Ranking antibody variants against a methyltransferase-like DNA-binding protein

The starting design is an antibody Fv that sits across helices and loops of a methylated-DNA-[protein]-cysteine S-methyltransferase DNA binding domain-containing protein from Actinomycetes. All structures and effects on binding here are computed predictions, not measurements.

Target sequence: MDEELHEMIREVVRSIPRGRVATYGDVADLSRAPSPRLVGHVLNQDGHDLPWHRVLRANGTCAPHIADTQHQLLREEGVAVADGKIDLRTYRWEDAVTEKAEEPPGLW

Starting design: VH: EVQLVQSGAEVKKPGASVKVSCKASGYTFTKFNMHWVRQAPGQGLEWIGGINPKFGRTFYRRKFQGRVTMTADTSTSTVYMELSSLRSEDTAVYYCARGGYDDDAFDYWGQGTLVTVSS VL: DVQVTQSPSSLSASVGDRVTITCRSSESVFNIFLHNLLSWYLHKPGKAPQLLIYEASTRASGVPDRFSGSGSGTDFTLTISSLQPEDFATYYCQQTGSDPFTFGQGTKVEIK

Structure prediction before any mutation:
């Protein structure tokens, strides 16, 4: 993986505010990564010093293996977890929503 | 309903190029990667590479680097794969496949395009 | 590159048999955030491949429950609990945990 892209992904995740969340797709869009999968890859290899708990699947759920830990960390930040899901309409990081709302036509 | 419809079969001579299209419908084109996979006669499946259609960012298997070009046209929801300097070993059925949003599993596939390279 | 090896390369079975196919990856495909990045496909001649299982054990939409996947890390299994006539095909596993994405060599399931 390109080292510049790796560090951009890390910086985007670090920037997610306490009490807010983003999806893997949001992080990918903001870092210009080719896929959400690469975000998960960076977090798996090099995410221990990042607020990885603020990154969710597109449907507002967590990976099953880490869900209990992730829910606890989010609850400590005031993020409600209901039936294993976080309400993205309430808690989604505003920069992620603003970036998608302003998406230009075409590739640029 | 998600559909991926590919262009028709091609017959090419060694040294030529081929460009295969894959038109997507039934989903938000820019939210999912598109991948290309081929199967030569008597062989298994081989991943060629993929493209993020939102940014046009490509990622190619090393053995195809320099011979393959993938592009996306968001206005027509179409991905193209061009393979140059064709050899007889490039004879295969070429598939486009959509990568799943979270995990890049290939959840929908085109019908396949036979490319025959013969002298 | 991550090597993915299937066993067996082929097998003969009768309708109603339990069939087990294994897939071994040369490196772990486990990601604590994305789970096991291992998929299974069914492929019949003249048709496009069909996704059966993703994330090692999750059935794709519309896939019968006789298909199940298991395993973690490097060792994975596809099980067909009671083989049906439409299940005679070639099966492929695929890892997407590392670039390049790699397929197993395939397992042909033939009627006995």
């Amino acid at each position: 993986m390109d080292e510049e892209l790796h560090e951009m992904i890390r910086e985007v995740v670090r920037s997610i505010p306490r009490g807010r969340v983003a999806t893997y797709g949001d992080v990918a869009d903001l870092s210009r990564a080719p896929s959400p999968r690469l975000v998960g890859h960076v977090l798996n290899q090099d995410g221990h010093d990042l607020p990885w708990h603020r990154v969710l699947r597109a449907n507002g759920t967590c990976a099953p293996h880490i869900a209990d830990t992730q829910h606890q960390l989010l609850r400590e930040e005031g993020v409600a977890v209901a039936d294993g899901k976080i309400d993205l309409r309430t808690y989604r990081w505003e920069d992620a929503v603003t970036e998608k709302a302003e998406e230009p036509p075409g590739l640029w | 309903e998600v559909q991926l419809v590919q262009s028709g079969a091609e017959v090419k001579k060694p040294g030529a190029s081929v460009k295969v299209s894959c038109k997507a419908s039934g989903y938000t084109f820019t939210k999912f990667n598109m991948h290309w996979v081929r199967q030569a006669p008597g062989q298994g499946l081989e991943w060629i590479g993929g493209i993020n259609p939102k940014f046009g960012r490509t990622f190619y298997r090393r053995k195809f680097q320099g011979r393959v070009t993938m592009t996306a046209d968001t206005s027509t929801s179409t991905v193209y794969m061009e393979l140059s300097s064709l050899r007889s070993e490039d004879t295969a059925v070429y598939y486009c496949a959509r990568g799943g949003y979270d995990d890049d599993a290939f959840d929908y596939w085109g019908q396949g395009t036979l490319v025959t390279v013969s002298s | 590159d991550v090597q993915v090896t299937q066993s067996p390369s082929s097998l003969s079975a009768s309708v109603g048999d339990r069939v087990t196919i294994t897939c071994r990856s040369s490196e772990s495909v486990f990601n604590i955030f994305l789970h096991n990045l291992l998929s299974w496909y069914l492929h019949k001649p003249g048709k496009a491949p069909q996704l059966l299982i993703y994330e090692a054990s999750t059935r794709a939409s519309g896939v019968p429950d006789r298909f199940s996947g298991s395993g973690s890390g490097t060792d994975f299994t596809l099980t067909i609990s009671s083989l049906q006539p439409e299940d005679f095909a070639t099966y492929y596993c695929q890892q997407t945990g590392s670039d390049p994405f790699t397929f197993g060599q395939g397992t042909k399931v033939e009627i006995k």

HC and LC mark the antibody's heavy and light chains, and residues with neither label belong to the target. Numbering runs sequentially along each chain.

HC Asp104 and LC Asp99 form salt bridges with Arg37, on a target helix. The second HC binding loop covers Asp29, Arg32 and Pro34, while the first LC loop sets LC Phe33 among Tyr24, Leu43, Asn44, Trp52 and Ile66. Each step modifies the best design so far and is compared with it, and only improvements are carried forward.

Step 1. LC Asp99 pairs with Arg37. What happens on mutating LC aspartate 99 to arginine?

Result: The mutation is predicted to be strongly deleterious. No reliable pose emerges, but replacing a salt bridge with like charges probably repels Arg37.

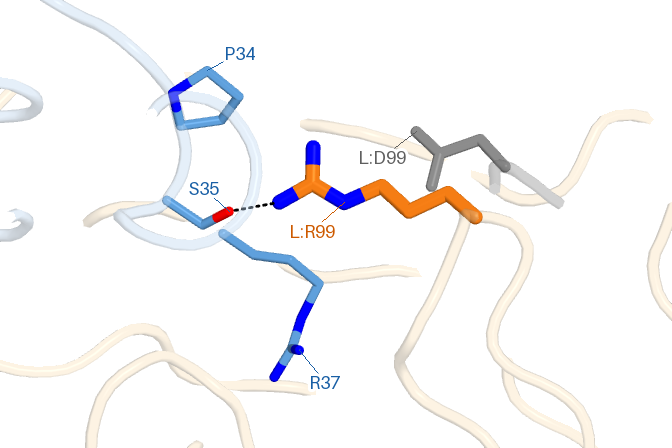
LC aspartate 99 to arginine, with the old side chain gray, the new one orange, and target Pro34, Ser35 and Arg37 blue. The close-ups each come from a single predicted structure, whose polar contacts are dashed; the text follows the consensus of the predictions, so the two can differ.

Step 2. LC Gly97 only grazes His41. How does LC glycine 97 to leucine fare?

Result: It is predicted to be highly beneficial and is kept. The leucine rests against His41, and its backbone hydrogen-bonds to Arg37 and His41. A closer fit to this helix seems to outweigh losing the LC Ile32 bond to Asn44 and the LC Leu34 contact with Tyr24.

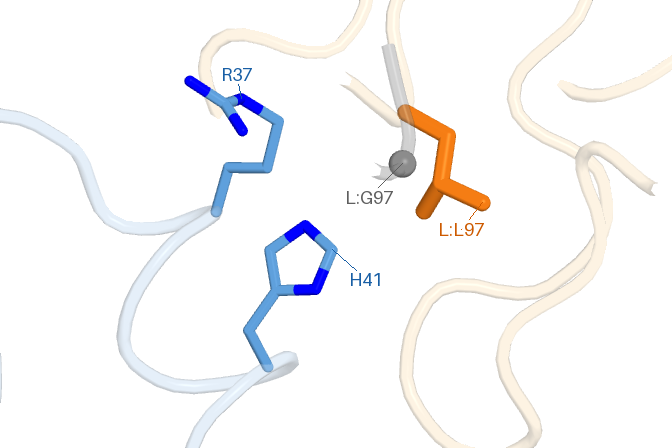
LC glycine 97 to leucine, with Arg37 and His41.

Step 3. LC His35 lies against Pro64, in a target loop. What about LC histidine 35 to asparagine?

Result: This is predicted to be strongly advantageous and is carried forward. The smaller asparagine also touches Pro64, so the contacts do not explain the gain.

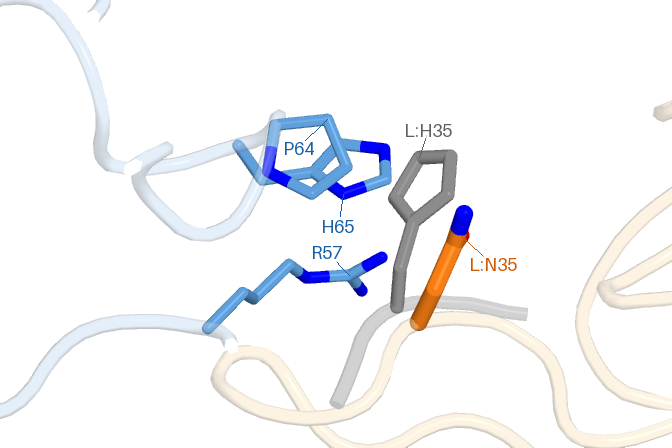
LC histidine 35 to asparagine, with target Arg57, Pro64 and His65.

Step 4. HC Lys54 forms a salt bridge with Asp29. What does HC lysine 54 to arginine do?

Result: The swap is predicted to be neutral, so lysine stays. Arginine touches Asp29 without the salt bridge, and retaining a positive charge nearby may be enough.

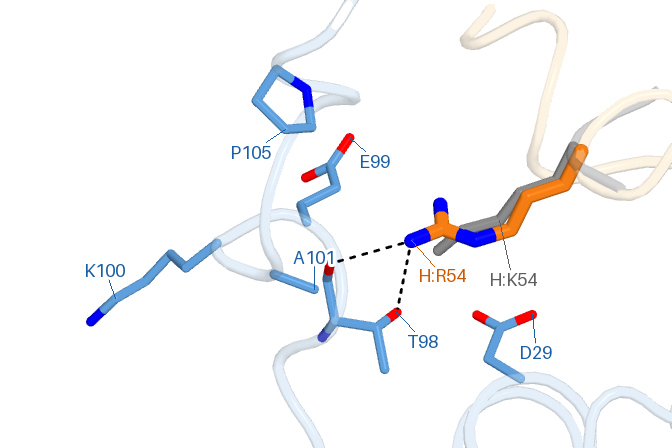
HC lysine 54 to arginine, with Asp29, Glu99 and Lys100.

Step 5. HC Lys54 pairs with Asp29, while HC Arg57 bonds to the Arg32 backbone and touches Pro34. What follows from HC lysine 54 to tryptophan plus HC arginine 57 to tryptophan?

Result: Together they are predicted to be damaging. HC Trp54 only brushes Lys100 and Glu103, and HC Trp57 lies along Arg32, Ala33 and Pro34. Bulky rings may suit this charged edge poorly, though neither is tested alone.

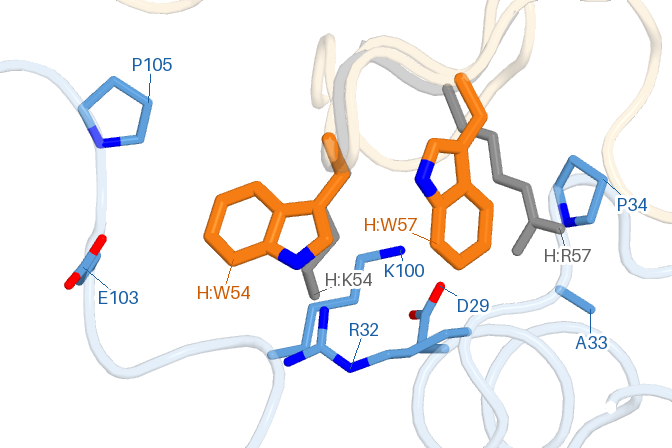
HC lysine 54 and arginine 57 to tryptophan, with Asp29, Arg32 and Pro34.

Step 6. HC Thr30 has no lasting contact with the target. How does HC threonine 30 to glutamate compare?

Result: It is predicted to be tolerated, without gain. Glutamate finds no partner either, which probably explains the indifference.

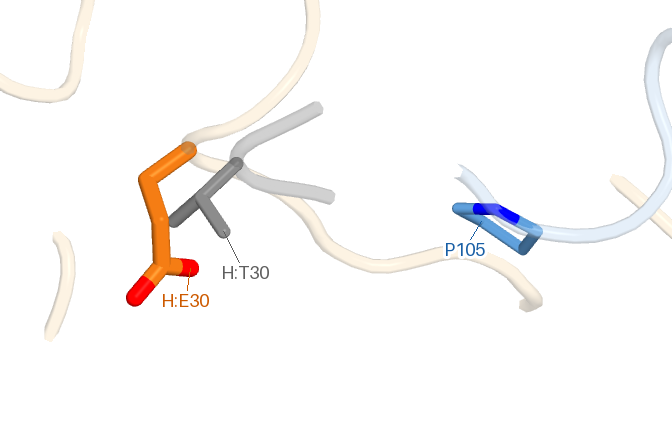
HC threonine 30 to glutamate, with Pro105.

Step 7. HC Tyr101 bonds to Thr23 and touches Gly25 and Ala58, and LC Asn35 meets Pro64. What about HC tyrosine 101 to serine with LC asparagine 35 to histidine?

Result: The pair is predicted to be deleterious. Serine scarcely reaches Pro36 and Ala58, histidine still meets Pro64, and LC Thr96 loses its backbone bond to Arg37. Undoing step 3 could account for the decline, so the tyrosine's contribution is uncertain.

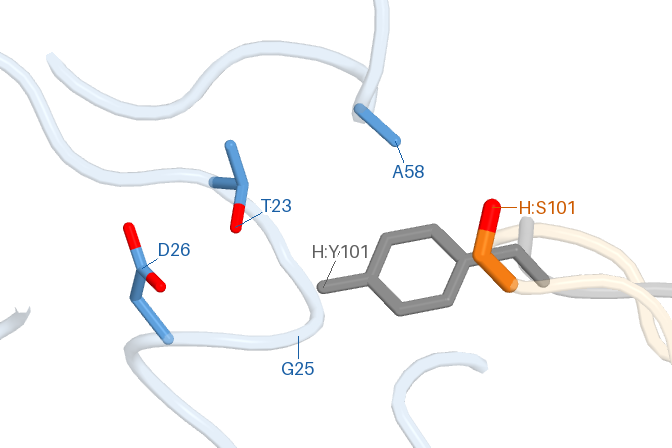
HC tyrosine 101 to serine, with Thr23, Gly25 and Ala58.

Step 8. LC Leu34 rests on Arg37 and Gly40, and the LC Thr96 backbone bonds to Arg37. How do LC leucine 34 to glutamine and LC threonine 96 to aspartate fare together?

Result: They are predicted to be severely damaging. Glutamine touches Tyr24 and bonds to Arg37, and aspartate adds a salt bridge to Arg37. However, the pose shifts, and HC Asn52 loses its bond to Pro34, LC Leu97 its bond to Arg37, and LC Phe33 its packing with Tyr24. The new polar contacts apparently come at the expense of the wider fit.

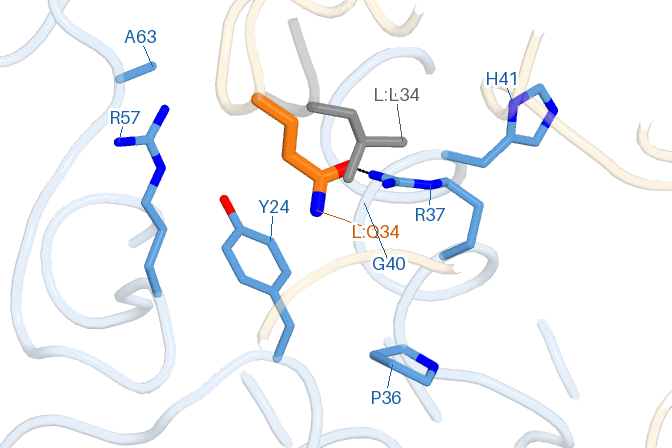
LC leucine 34 to glutamine, with Tyr24, Arg37 and Gly40.

Step 9. HC Lys31 sits near the like charges of Arg92 and Lys100. What is the effect of HC lysine 31 to aspartate?

Result: The charge reversal is predicted to be neutral. Aspartate has no stable partner. HC Asp103 picks up Ser35 and Pro36, while HC Asp104 loses its bonds to Ser35 and Arg37 and HC Asn52 its bond to Pro34, so gains and losses may cancel.

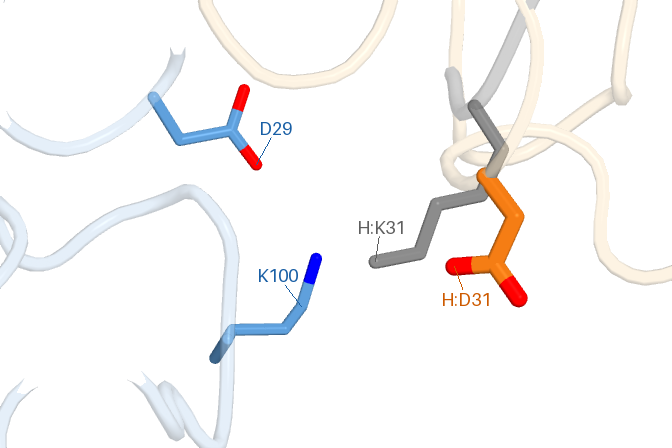
HC lysine 31 to aspartate, with Asp29 and Lys100.

Step 10. HC Pro53 makes no consistent target contact, and LC Phe30 leans on His65. What comes of HC proline 53 to isoleucine with LC phenylalanine 30 to leucine?

Result: This combination is predicted to be strongly deleterious. The antibody cannot be placed with confidence. The proline may shape its loop, or His65 may favor an aromatic neighbor, but the effects cannot be separated.

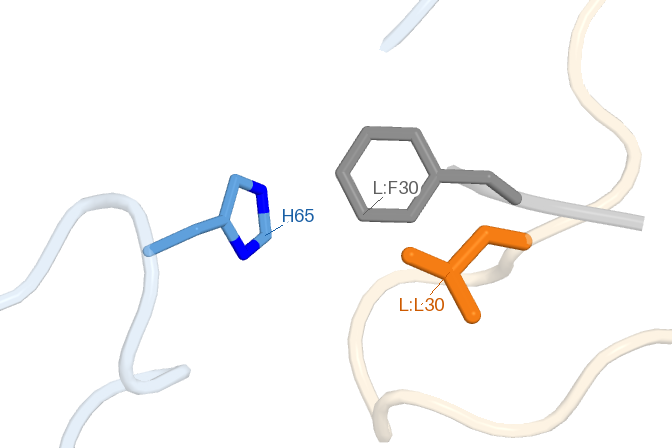
LC phenylalanine 30 to leucine, with His65.

Step 11. HC Asp104 bonds to Ser35 and Arg37, while LC Asn31 bonds to the Gly40 backbone and touches Asn44. What about HC aspartate 104 to serine plus LC asparagine 31 to leucine?

Result: The pair is predicted to be highly damaging. Serine loses touch with the target, and HC Asn52 leaves Pro34. Leucine fits against Gly40, His41 and Asn44, but its side chain cannot hydrogen-bond. Added packing seems a poor substitute for the lost polar contacts.

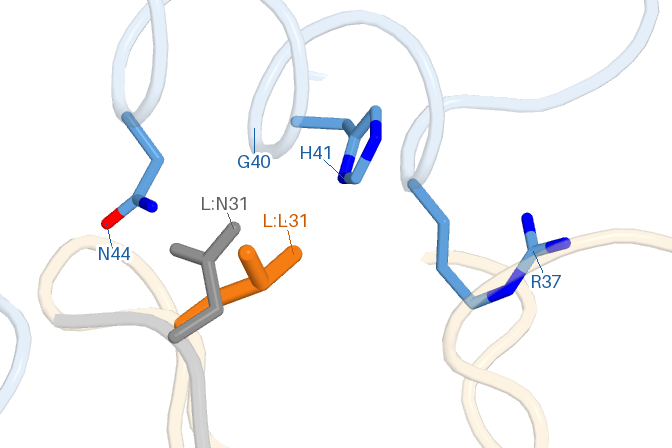
LC asparagine 31 to leucine, with Gly40, His41 and Asn44.

Step 12. With LC Asn31 bonded to Gly40 and touching Asn44, what does LC asparagine 31 to tyrosine do alone?

Result: Tyrosine is predicted to be severely deleterious. It meets His41 and Asn44 and bonds to Gln45, but the Gly40 bond disappears, and LC Phe33 trades packing with Tyr24 for a backbone bond. As in step 11, the site seems to prefer a small amide that can reach the helix backbone.

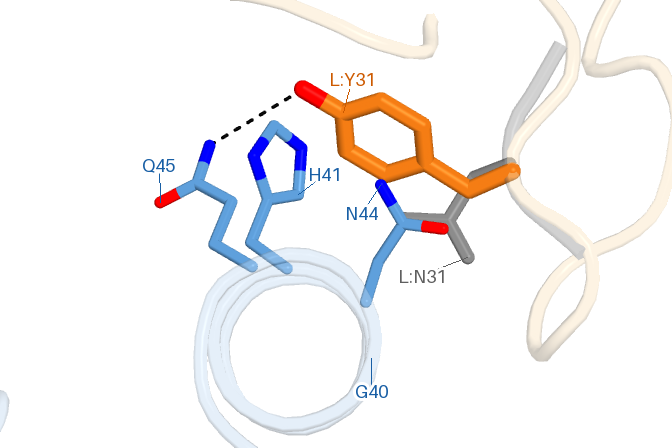
LC asparagine 31 to tyrosine, with Gly40, His41, Asn44 and Gln45.

Step 13. HC Arg57 contacts the Arg32 backbone and Pro34, and LC Ile32 touches Ile66. How do HC arginine 57 to glycine and LC isoleucine 32 to proline compare?

Result: They are predicted to be beneficial together, and both are kept. Glycine makes no lasting contact, proline settles against Asn44, and LC Phe33 gains a backbone bond to Tyr24 while keeping its packing. Proline may steady the loop, although neither mutation can be credited alone.

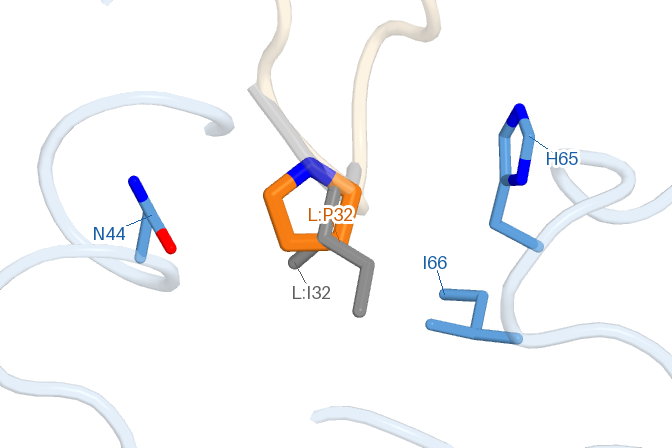
LC isoleucine 32 to proline, with Asn44, His65 and Ile66.

Step 14. LC Phe33 nestles among Tyr24, Leu43, Asn44, Trp52 and Ile66. What happens with LC phenylalanine 33 to leucine?

Result: The change is predicted to be damaging. Leucine keeps the backbone bond to Tyr24 and most neighbors, but no longer packs against Tyr24, and LC Leu97 loses its bond to Arg37. The ring probably fills this largely hydrophobic pocket better.

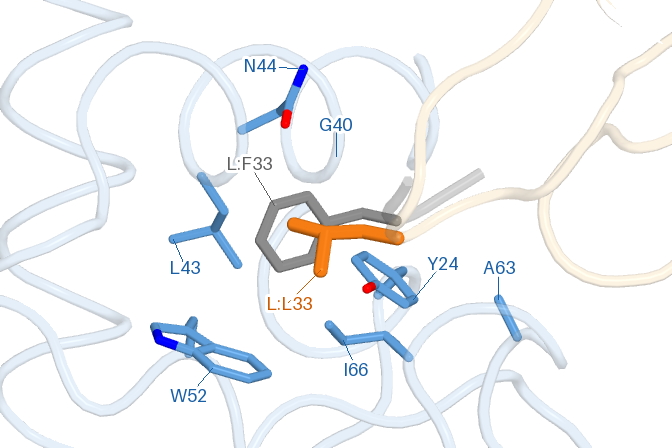
LC phenylalanine 33 to leucine, with Tyr24, Leu43, Trp52 and Ile66.

Step 15. HC Phe55 covers Asp29 and Arg32, and HC Asp104 bonds to Ser35 and Arg37. What about HC phenylalanine 55 to lysine with HC aspartate 104 to serine?

Result: The pair is predicted to be neutral and is not kept. Lysine touches Asp29, serine has no steady partner, and HC Asn52 gains a bond to Asp29. Unless these changes compensate, HC Asp104 is dispensable, pointing to LC Leu31 as the likelier problem in step 11.

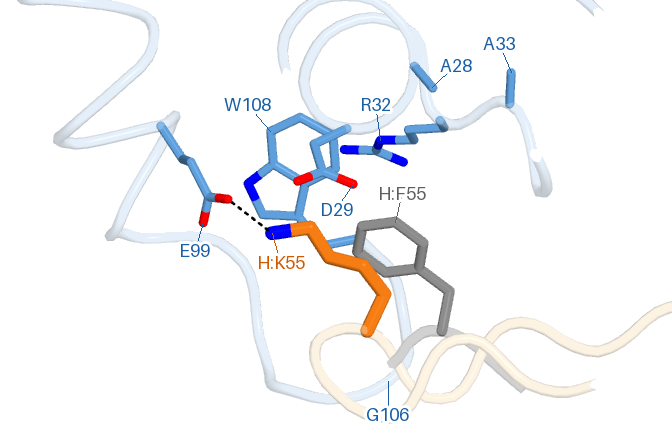
HC phenylalanine 55 to lysine, with Asp29 and Arg32.

Step 16. LC Thr96 now only skims Arg37. What does LC threonine 96 to aspartate do by itself?

Result: It is predicted to be tolerated, with no advantage. Aspartate likewise hardly reaches Arg37. This casts suspicion on LC Gln34 in step 8, though the surrounding design has since changed.

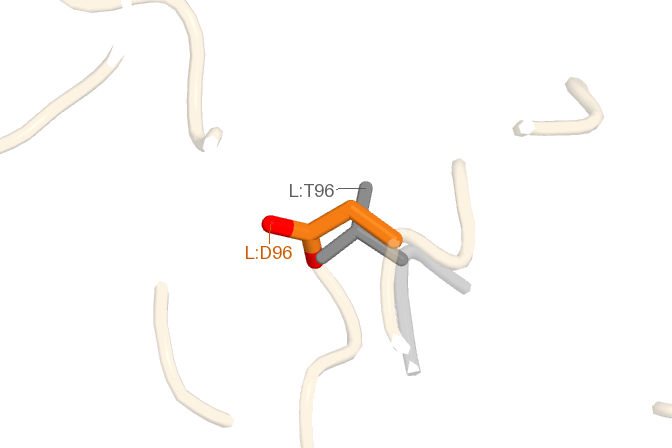
LC threonine 96 to aspartate, with no target residue near enough to draw.

Step 17. LC Asn35 touches Pro64, and LC Phe101 lies against Arg37. How do LC asparagine 35 to aspartate and LC phenylalanine 101 to leucine fare?

Result: Jointly they are predicted to be deleterious. Aspartate forms a salt bridge with target Arg57, but leucine scarcely reaches Arg37, which also loses its LC Leu37 contact and LC Leu97 bond. Looser packing around Arg37 may outweigh the new charge pair.

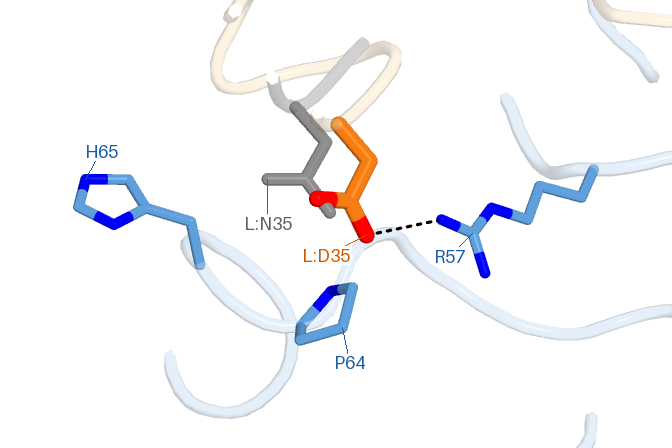
LC asparagine 35 to aspartate, with target Arg57, Pro64 and His65.

Step 18. HC Asn52 touches Pro34 and bonds to its backbone, while LC Ser98 grazes Arg37. What follows from HC asparagine 52 to leucine plus LC serine 98 to tyrosine?

Result: These mutations are predicted to be damaging. Leucine still touches Pro34 and tyrosine meets His41, but neither HC Leu52 nor HC Asn33 bonds to the Pro34 backbone. Losing that polar hold is a plausible cause.

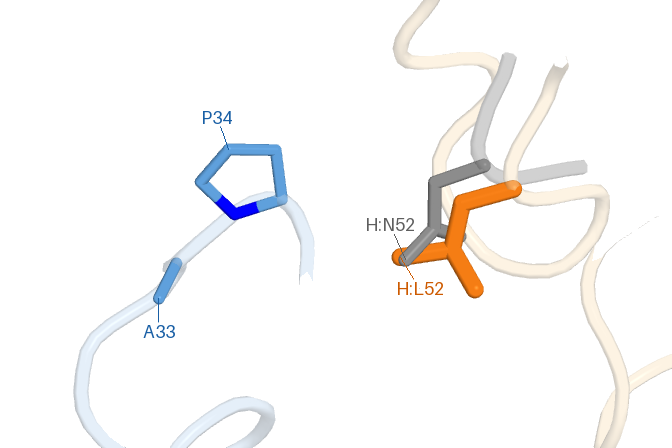
HC asparagine 52 to leucine, with Ala33 and Pro34.

The best design overall comes from step 13 and is predicted to bind far better than the start, with a confidently modelled interface. It carries LC glycine 97 to leucine, LC histidine 35 to asparagine, LC isoleucine 32 to proline and HC arginine 57 to glycine.

Final design: VH: EVQLVQSGAEVKKPGASVKVSCKASGYTFTKFNMHWVRQAPGQGLEWIGGINPKFGGTFYRRKFQGRVTMTADTSTSTVYMELSSLRSEDTAVYYCARGGYDDDAFDYWGQGTLVTVSS VL: DVQVTQSPSSLSASVGDRVTITCRSSESVFNPFLNNLLSWYLHKPGKAPQLLIYEASTRASGVPDRFSGSGSGTDFTLTISSLQPEDFATYYCQQTLSDPFTFGQGTKVEIK

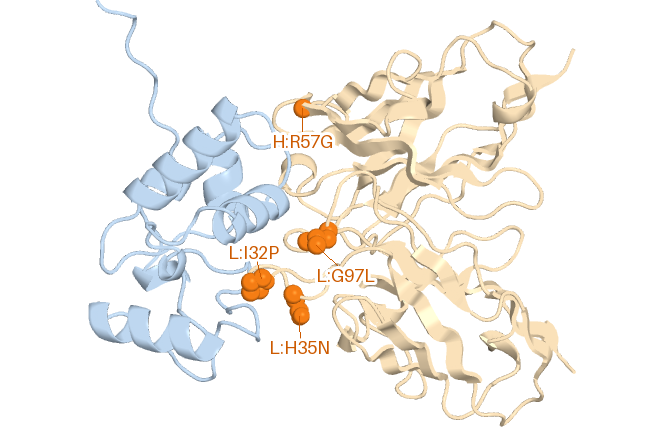
The final complex, with the target pale blue, the antibody pale orange and side chains that differ from the start as orange spheres.

What does this target want from a binder? The predictions favor a close fit to the helix bearing Arg37, Gly40, His41 and Asn44. That means an acid at LC 99 facing Arg37, leucine at LC 97 against His41, a small amide at LC 31 for the Gly40 backbone, and an aromatic ring at LC 33 beside Tyr24 and Trp52. Near Pro64, they prefer asparagine to histidine at LC 35.

Paired mutations give more tentative support to proline at LC 32 with glycine at HC 57, leucine at LC 34, phenylalanine at LC 30 and LC 101, and asparagine at HC 52 for the Pro34 backbone. Acids at HC 30, HC 31 or LC 96 bring no predicted gain. Above all, the predictions argue against a positive charge facing Arg37, a smaller side chain in the LC 33 pocket, and trading hydrogen bonds to the Gly40 backbone for bulk.